Editing an antibody Fv against a Paenibacillus ABM domain

The target is an ABM domain-containing protein from Paenibacillus, possibly just one domain of the full protein. The site spans several helices and nearby loops, where acidic and polar side chains lie alongside an aromatic patch.

Target sequence: MYICFVEYKIEDRYLNAYRDFMKEAKGQYSNMNIYEGTDQHGLFVELWQSESGEGAQQIKEERCSEHSSFAAVGEWISGGASKLHAWVFKPF

Starting Fv: VH: EVQLVESGGGLVQPGGSLRLSCAASGFTVSLKAIHWVRQAPGKGLEWVGALQVGGKTYYNSNLKSRFTISRDTSKNTVYLQMNSLRAEDTAVYYCARQDEKSLLSPLAYWGQGTLVTVSS VL: DIQMTQSPSSLSASVGDRVTITCRASESVKYWLSWYQQKPGKAPKLLIYNAKNLVSGVPSRFSGSGSGTDFTLTISSLQPEDFATYYCKQDDSRTNTFGQGTKVEIK

Computed backbone of the complex, before any changes:
């Protein structure tokens, strides 16, 4: 399994909106899980799974695009949408 | 079982207004982009606009400010408000939702459409 | 708005023929293009997304190709149920644009 790893920090004032949005969204995307940081307040990680490296790169391109249905999350990110970071990882 | 049901179509005079409804079931309307697409009799599909996740709206530049898309999340419903209607707005109006397999907007789920007729 | 131009506007073909429909974007849309089939009196049906990914349940005689500005839908062996109008759409999450459509008529 390849992974597309996405991380960002959410501003405190938007945390409730973010949690409500992602609670519903994680139920609709079976290949994505969301984790909240325990060491850093407001830090979140999305882990997207794909069977191929090409699929994981497509997820990264789509997720990071202003054309994405998830682009609204960028409005809630501390420091702005440019502080969203994403990487693809291969199986070890 | 995603379903979309349009309603509110009918006969309206030029210059009039009409609000269409798209009632959604099987998903929460605020989590997916909902699009309006129209088709004049005998003509092709024309994208009208979309209400994107997060609440931003986008419109076909040719329809300008006459049309407004909104939602009522408590009713799980999206609306198309059409003002200053013209004969050229006569069409079947569809609402549609994007596919789960993409983060972009391929439209996998469509309603049956509702007919709007603008005539004297 | 991105312009999407389909060719041809209509065509006639026999059962078993290979049919090719093209779609050109006025600027690059990468691979973010979808294809739809519409039969008279019905809502459109999504066939292909991301230029080449076939939707589950769509017959394998349908295929898509292309990237950037030039895209192709191919029906490898036309069947009677393929009589329909076909549309491409660029799948930008902010704005979308359909091609004008290609009507496929069976001789």
């Amino acid at each position: 399994m390849y992974i597309c790893f996405v991380e960002y920090k959410i501003e405190d004032r938007y945390l409730n909106a973010y949690r409500d949005f992602m609670k519903e969204a994680k139920g609709q995307y079976s290949n994505m899980n969301i984790y909240e940081g325990t060491d850093q307040h407001g830090l979140f990680v999305e882990l997207w799974q794909s069977e191929s490296g090409e699929g994981a790169q497509q997820i990264k391109e789509e997720r990071c695009s202003e054309h994405s249905s998830f682009a609204a999350v960028g409005e809630w990110i501390s420091g702005g949408a440019s502080k969203l970071h994403a990487w693809v990882f291969k199986p070890f | 079982e995603v379903q979309l049901v349009e309603s509110g179509g009918g006969l309206v005079q030029p210059g009039g207004s009409l609000r269409l409804s798209c009632a959604a079931s099987g998903f929460t309307v605020s989590l997916k982009a909902i699009h309006w697409v129209r088709q004049a009799p005998g003509k092709g599909l024309e994208w009208v606009g979309a209400l994107q996740v997060g609440g931003k709206t986008y419109y076909n530049s040719n329809l300008k400010s006459r049309f407004t898309i909104s939602r009522d999340t408590s009713k799980n419903t999206v609306y198309l408000q059409m003002n200053s209607l013209r004969a050229e707005d006569t069409a079947v109006y569809y609402c549609a939702r994007q596919d789960e397999k993409s983060l972009l907007s391929p439209l996998a789920y469509w309603g049956q459409g509702t007919l709007v007729t603008v005539s004297s | 708005d991105i312009q999407m131009t389909q060719s041809p506007s209509s065509l006639s073909a026999s059962v078993g023929d290979r049919v090719t429909i093209t779609c050109r974007a006025s600027e690059s849309v990468k691979y973010w293009l979808s294809w739809y089939q519409q039969k008279p009196g019905k809502a459109p049906k999504l066939l292909i997304y991301n230029a080449k990914n076939l939707v589950s349940g769509v017959p394998s005689r349908f295929s898509g190709s292309g990237s950037g500005t030039d895209f192709t839908l191919t029906i490898s062996s036309l069947q009677p149920e393929d009589f329909a109008t076909y549309y491409c759409k660029q799948d930008d999450s902010r704005t979308n644009t359909f091609g004008q459509g290609t009507k496929v008529e069976i001789k």

All structures and binding effects here are computed, not measured, and may be mistaken. H: marks the antibody's heavy chain and L: its light chain, while target residues have no prefix. Numbering is sequential along each chain.

At the start, H:Leu103 in CDR-H3 nestles among Tyr29, Trp48, Glu62, Arg63 and Phe70. CDR-H1 rests against Glu24 and Gln28, and the light chain meets the stretch from Gln58 to His67.

What does methionine in place of L:Arg94 do to the starting design? The predicted effect is negative. This CDR-L3 arginine only grazes Glu66 and His67, yet the mutant cannot be placed reliably on the target. Such faint contacts do not explain the loss, and the edit is dropped.

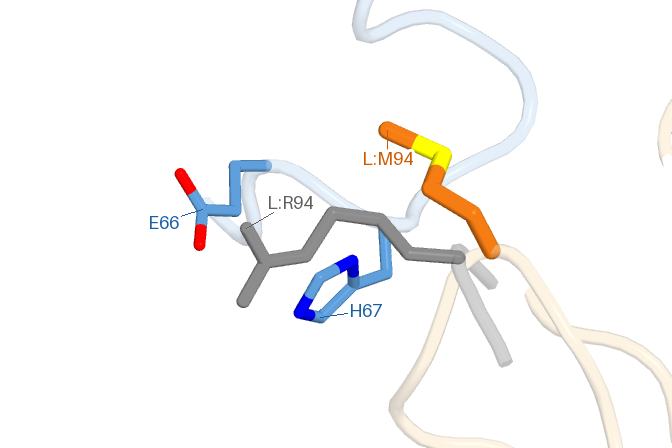
Methionine in place of L:Arg94 near Glu66 and His67, with the old side chain gray, the new one orange and target residues blue. Here and below, any dashes link polar atoms that lie close in one sampled model; only those that persist from model to model count as bonds in the text.

How does tyrosine in place of H:Gln98 fare? It is expected to hurt. The CDR-H3 glutamine lightly brushes Tyr29, and with tyrosine no dependable binding arrangement emerges. The ring may be too bulky here, and the starting design remains the current lead.

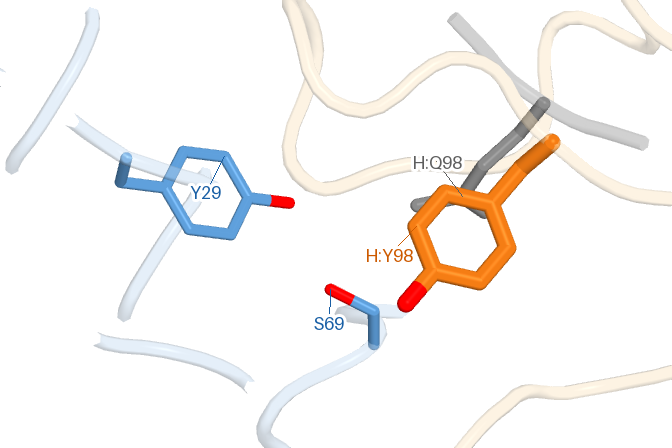
Tyrosine in place of H:Gln98, with Tyr29 and Ser69.

What about asparagine in place of L:Tyr31? Predicted binding is about unchanged. The CDR-L1 tyrosine lies against Gln58 and Glu61 and hydrogen-bonds to Glu61, whereas asparagine bonds to Gln58. The new bond may offset the lost contacts, but with no gain, tyrosine stays.

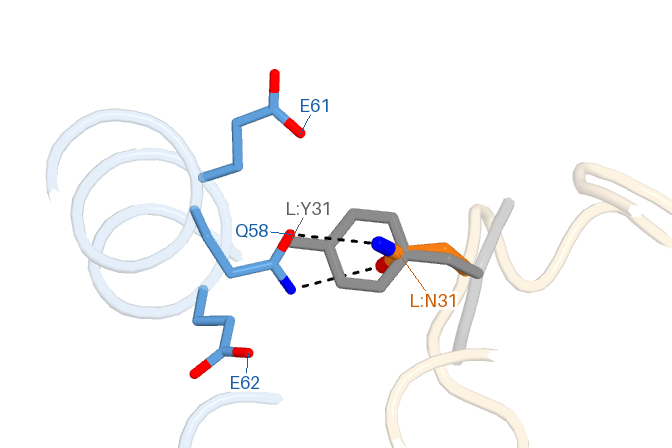
Asparagine in place of L:Tyr31, with Gln58, Glu61 and Glu62.

What happens with isoleucine in place of H:Ala33? This edit is expected to help. Alanine makes no lasting contact from this CDR-H1 position, while the larger isoleucine reaches Ser69, plausibly filling a gap. Nearby, H:Leu31 picks up Asp20 and H:Lys32 moves its packing from Gln28 to Glu24. A backbone hydrogen bond forms from H:Glu100 to Gln28, and one from H:Leu103 to Glu62 is lost. The mutant becomes the current lead.

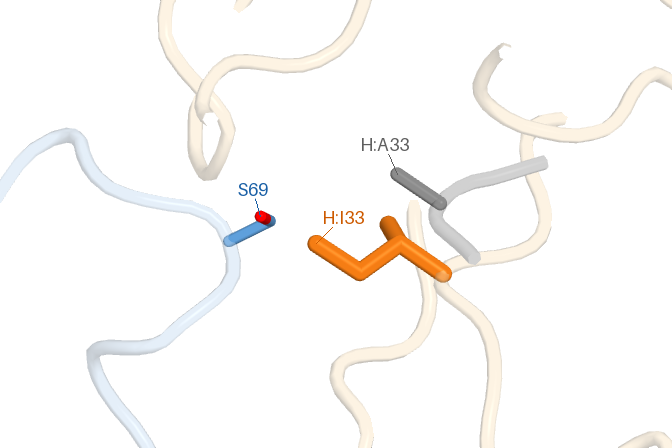
Isoleucine in place of H:Ala33, beside Ser69.

What follows from lysine in place of H:Leu103? The effect on modelled binding is negative. Lysine touches the same five residues as leucine and keeps the backbone-to-backbone bond with Ser69, but other backbone bonds to Ser68 and Ser69 disappear, as does a salt bridge between L:Lys30 and Glu61. Placing a charge among Tyr29, Trp48 and Phe70 probably carries a cost. Leucine is kept.

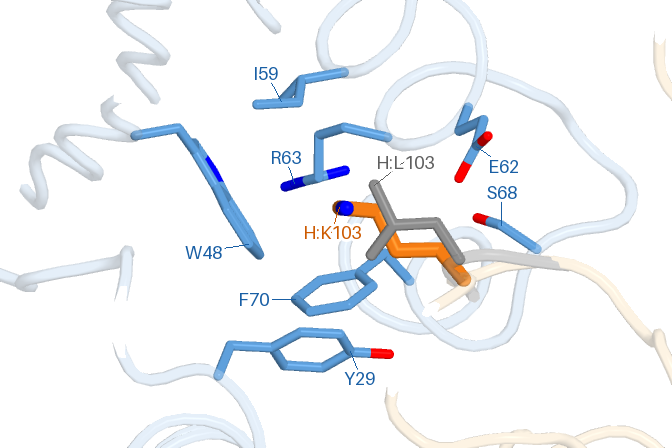
Lysine in place of H:Leu103, among residues including Tyr29, Trp48 and Phe70.

How does the Fv respond to serine in place of L:Asp92? The predicted effect is strongly negative. The CDR-L3 aspartate rests against His67 and hydrogen-bonds to it, while the mutant has no trustworthy placement. Serine may be too short to support this part of the interface, and it is discarded.

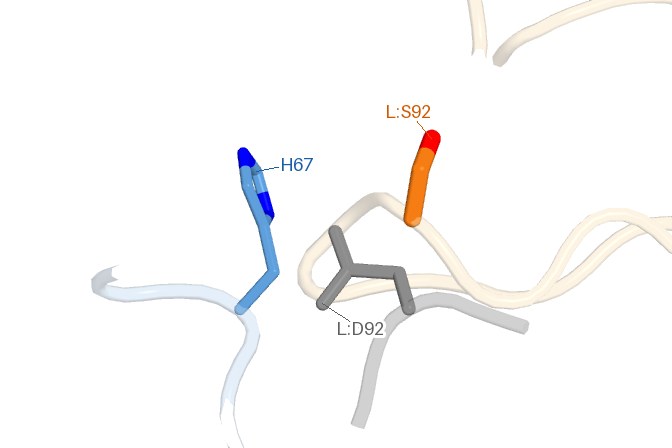
Serine in place of L:Asp92 near His67, with the mutant overlaid on the earlier pose.

And tryptophan in place of L:Lys30? It is expected to hurt badly. In the current lead, this CDR-L1 lysine lies along Glu61 and pairs with its charge. With tryptophan, the Fv's position becomes uncertain. Lost charge, added bulk or both could be responsible, and lysine stays.

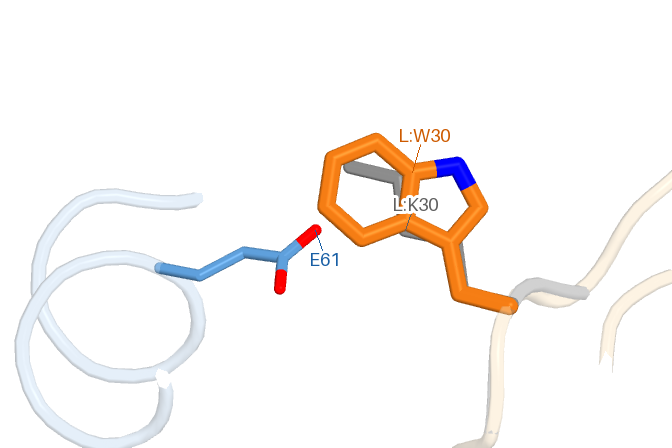
Tryptophan in place of L:Lys30 near Glu61, with the mutant overlaid on the earlier pose.

What does asparagine in place of L:Asp92 do? The prediction is roughly neutral. Asparagine gives up the hydrogen bond and only skims His67. Elsewhere, H:Gln52 bonds to the His67 backbone and other heavy-chain contacts form, while CDR-H1 loses several. Set beside serine, this suggests that size and shape matter more here than charge. Aspartate is retained.

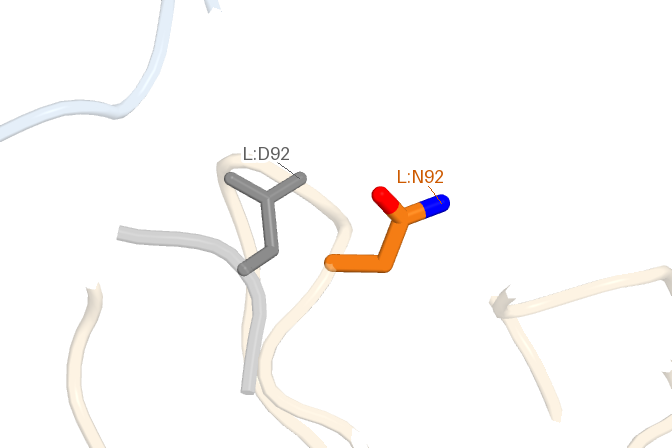
Asparagine in place of L:Asp92, with the earlier binder overlaid on the new pose.

What comes of glycine in place of H:Ser102? The edit is expected to hurt. Both residues bond to Tyr29 through the backbone, but the mutant loses the bond from H:Glu100 to Gln28. Glycine may loosen CDR-H3, and it is not carried forward.

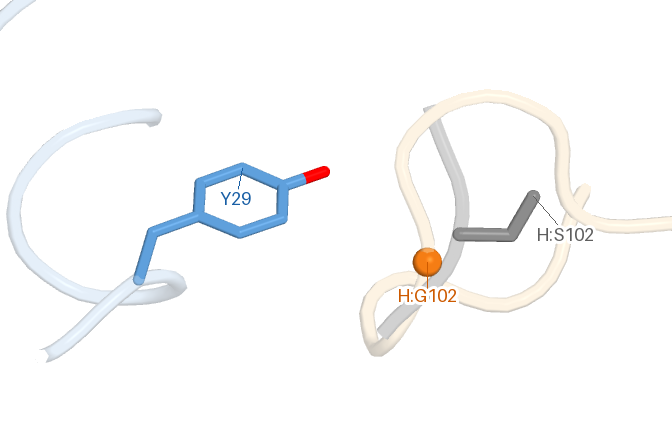
Glycine in place of H:Ser102, beside Tyr29.

How does tyrosine in place of H:Asp99 turn out? Its predicted effect is positive. The CDR-H3 aspartate has a backbone bond to Gln28, whereas tyrosine has no persistent target contact. The Fv shifts, however: H:Leu31 leaves Asp20 and gains Ala25 and Gln28, while H:Lys32 leaves Glu24 and switches its hydrogen bond to the Gln28 backbone. The benefit may come from this reseating of CDR-H1. Tyrosine joins H:Ile33 in the current lead.

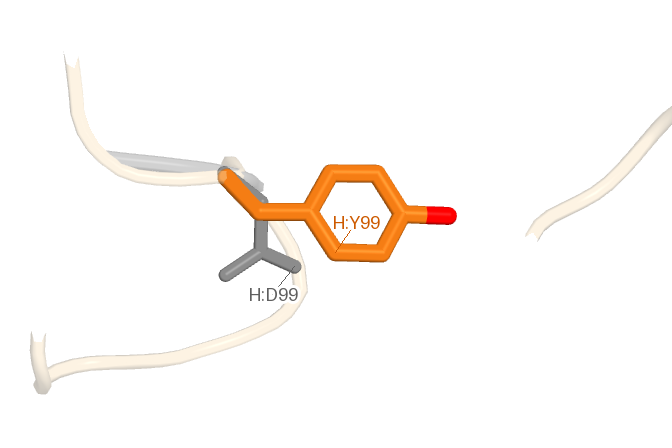
Tyrosine in place of H:Asp99, with the earlier binder overlaid on the new pose.

What does methionine in place of L:Arg94 do in this background? Here it is expected to help. Arginine now sits against His67, and methionine keeps that contact without the charge. L:Trp32 gains a hydrogen bond to Glu62, and L:Asp92 loses a backbone bond to His67. Since the same edit was unfavorable at the start, its value seems to depend on the setting created by the heavy-chain edits. It is kept.

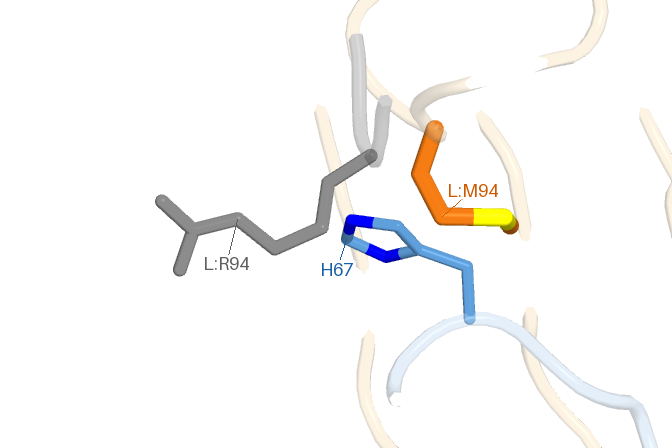
Methionine in place of L:Arg94, beside His67.

What about tryptophan in place of L:Tyr31? The computed effect is negative. Tryptophan still covers Gln58 and Glu61 but bonds to Glu62 instead of Glu61. L:Lys30 gains a salt bridge to Glu61, while H:Leu31 loses Ala25. The larger ring may nudge the Fv out of position, and tyrosine remains.

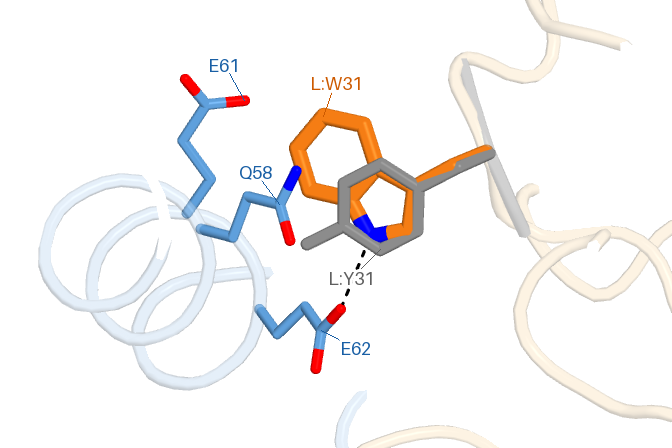
Tryptophan in place of L:Tyr31 near Gln58, Glu61 and Glu62, with the earlier binder overlaid on the new pose.

How does arginine in place of H:Lys56 fare? Little difference is predicted. Neither side chain steadily engages the target from this CDR-H2 position, and the charge is the same. The current lead stands.

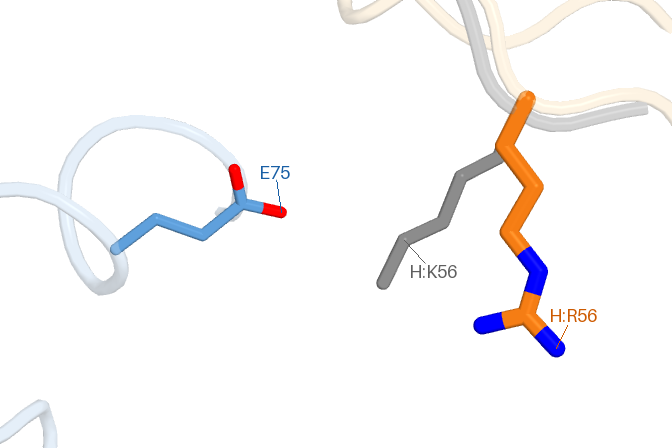
Arginine in place of H:Lys56, with Glu75.

What happens with aspartate in place of H:Glu100? The predicted effect is positive. The CDR-H3 glutamate just reaches Tyr29, the shorter aspartate makes no regular contact, and L:Trp32 loses its bond to Glu62. The contacts do not explain the gain, but the mutant becomes the current lead.

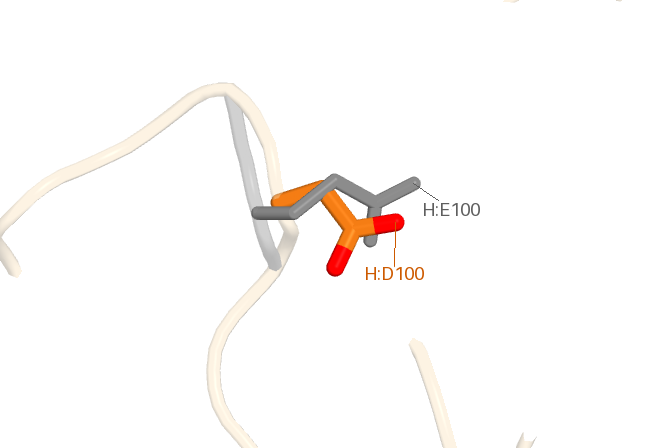
Aspartate in place of H:Glu100.

And serine in place of H:Lys32? This is expected to hurt. Lysine lies against Gln28 and Tyr29 and bonds to the Gln28 backbone. Serine offers a hydrogen bond to Gln28 without the packing, and neighboring H:Leu31 loses Ala25 and trades a backbone bond to Tyr29 for one to Gln28. The long side chain probably helps seat CDR-H1, and it stays.

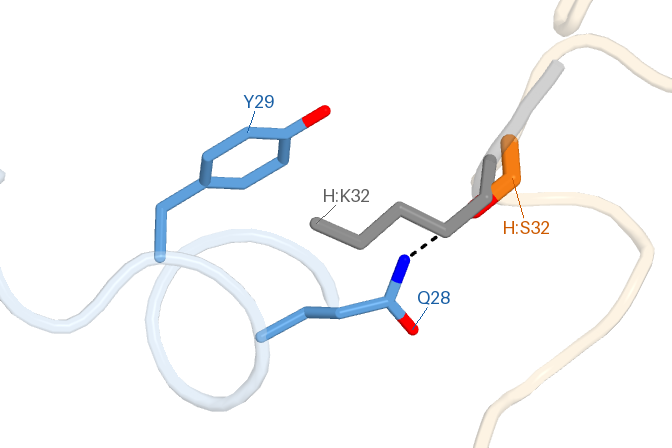
Serine in place of H:Lys32, with Gln28 and Tyr29.

What does threonine in place of H:Leu103 do? A large negative effect is predicted. Threonine still touches Trp48 and Phe70 but no longer packs against Tyr29, Glu62 or Arg63. New hydrogen bonds, including its own to Ser68, do not compensate, which suggests that filling this pocket matters more than adding polar contacts. The edit is dropped.

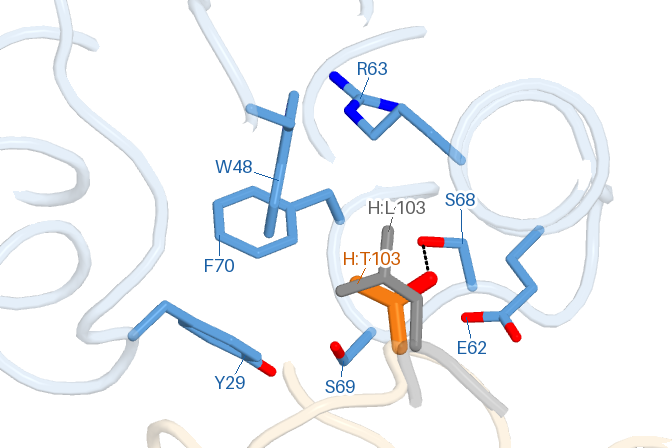
Threonine in place of H:Leu103, among residues including Tyr29, Trp48, Ser68 and Phe70.

The best design overall carries H:Ile33, H:Tyr99, H:Asp100 and L:Met94. It is predicted to bind far better than the start, and its interface is modelled with confidence.

Final Fv: VH: EVQLVESGGGLVQPGGSLRLSCAASGFTVSLKIIHWVRQAPGKGLEWVGALQVGGKTYYNSNLKSRFTISRDTSKNTVYLQMNSLRAEDTAVYYCARQYDKSLLSPLAYWGQGTLVTVSS VL: DIQMTQSPSSLSASVGDRVTITCRASESVKYWLSWYQQKPGKAPKLLIYNAKNLVSGVPSRFSGSGSGTDFTLTISSLQPEDFATYYCKQDDSMTNTFGQGTKVEIK

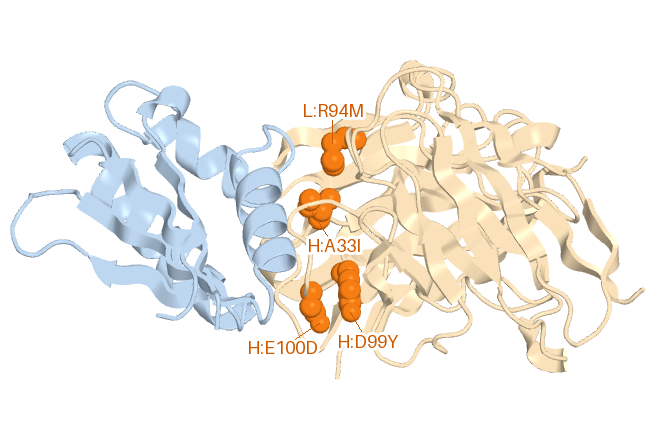
The final complex, with the target pale blue, the binder pale orange and side chains that differ from the start as orange spheres.

The predictions favor a binder anchored by leucine at H:103, a nonpolar side chain large enough to span Tyr29, Trp48 and Phe70. In CDR-H1, they favor isoleucine at H:33 against Ser69 and a long lysine at H:32 along Gln28 and Tyr29, with H:Leu31 covering the adjacent helix. Tyrosine at H:99 and aspartate at H:100 appear to help indirectly. On the light chain, they favor aspartate or asparagine at L:92, tyrosine or asparagine at L:31, and lysine at L:30. Methionine at L:94 suits His67 in the edited heavy-chain background, though not in the starting one.

The predictions argue most strongly against threonine at H:103, serine at L:92 and tryptophan at L:30. They also disfavor lysine at H:103, serine at H:32, glycine at H:102, and the extra bulk of tyrosine at H:98 or tryptophan at L:31.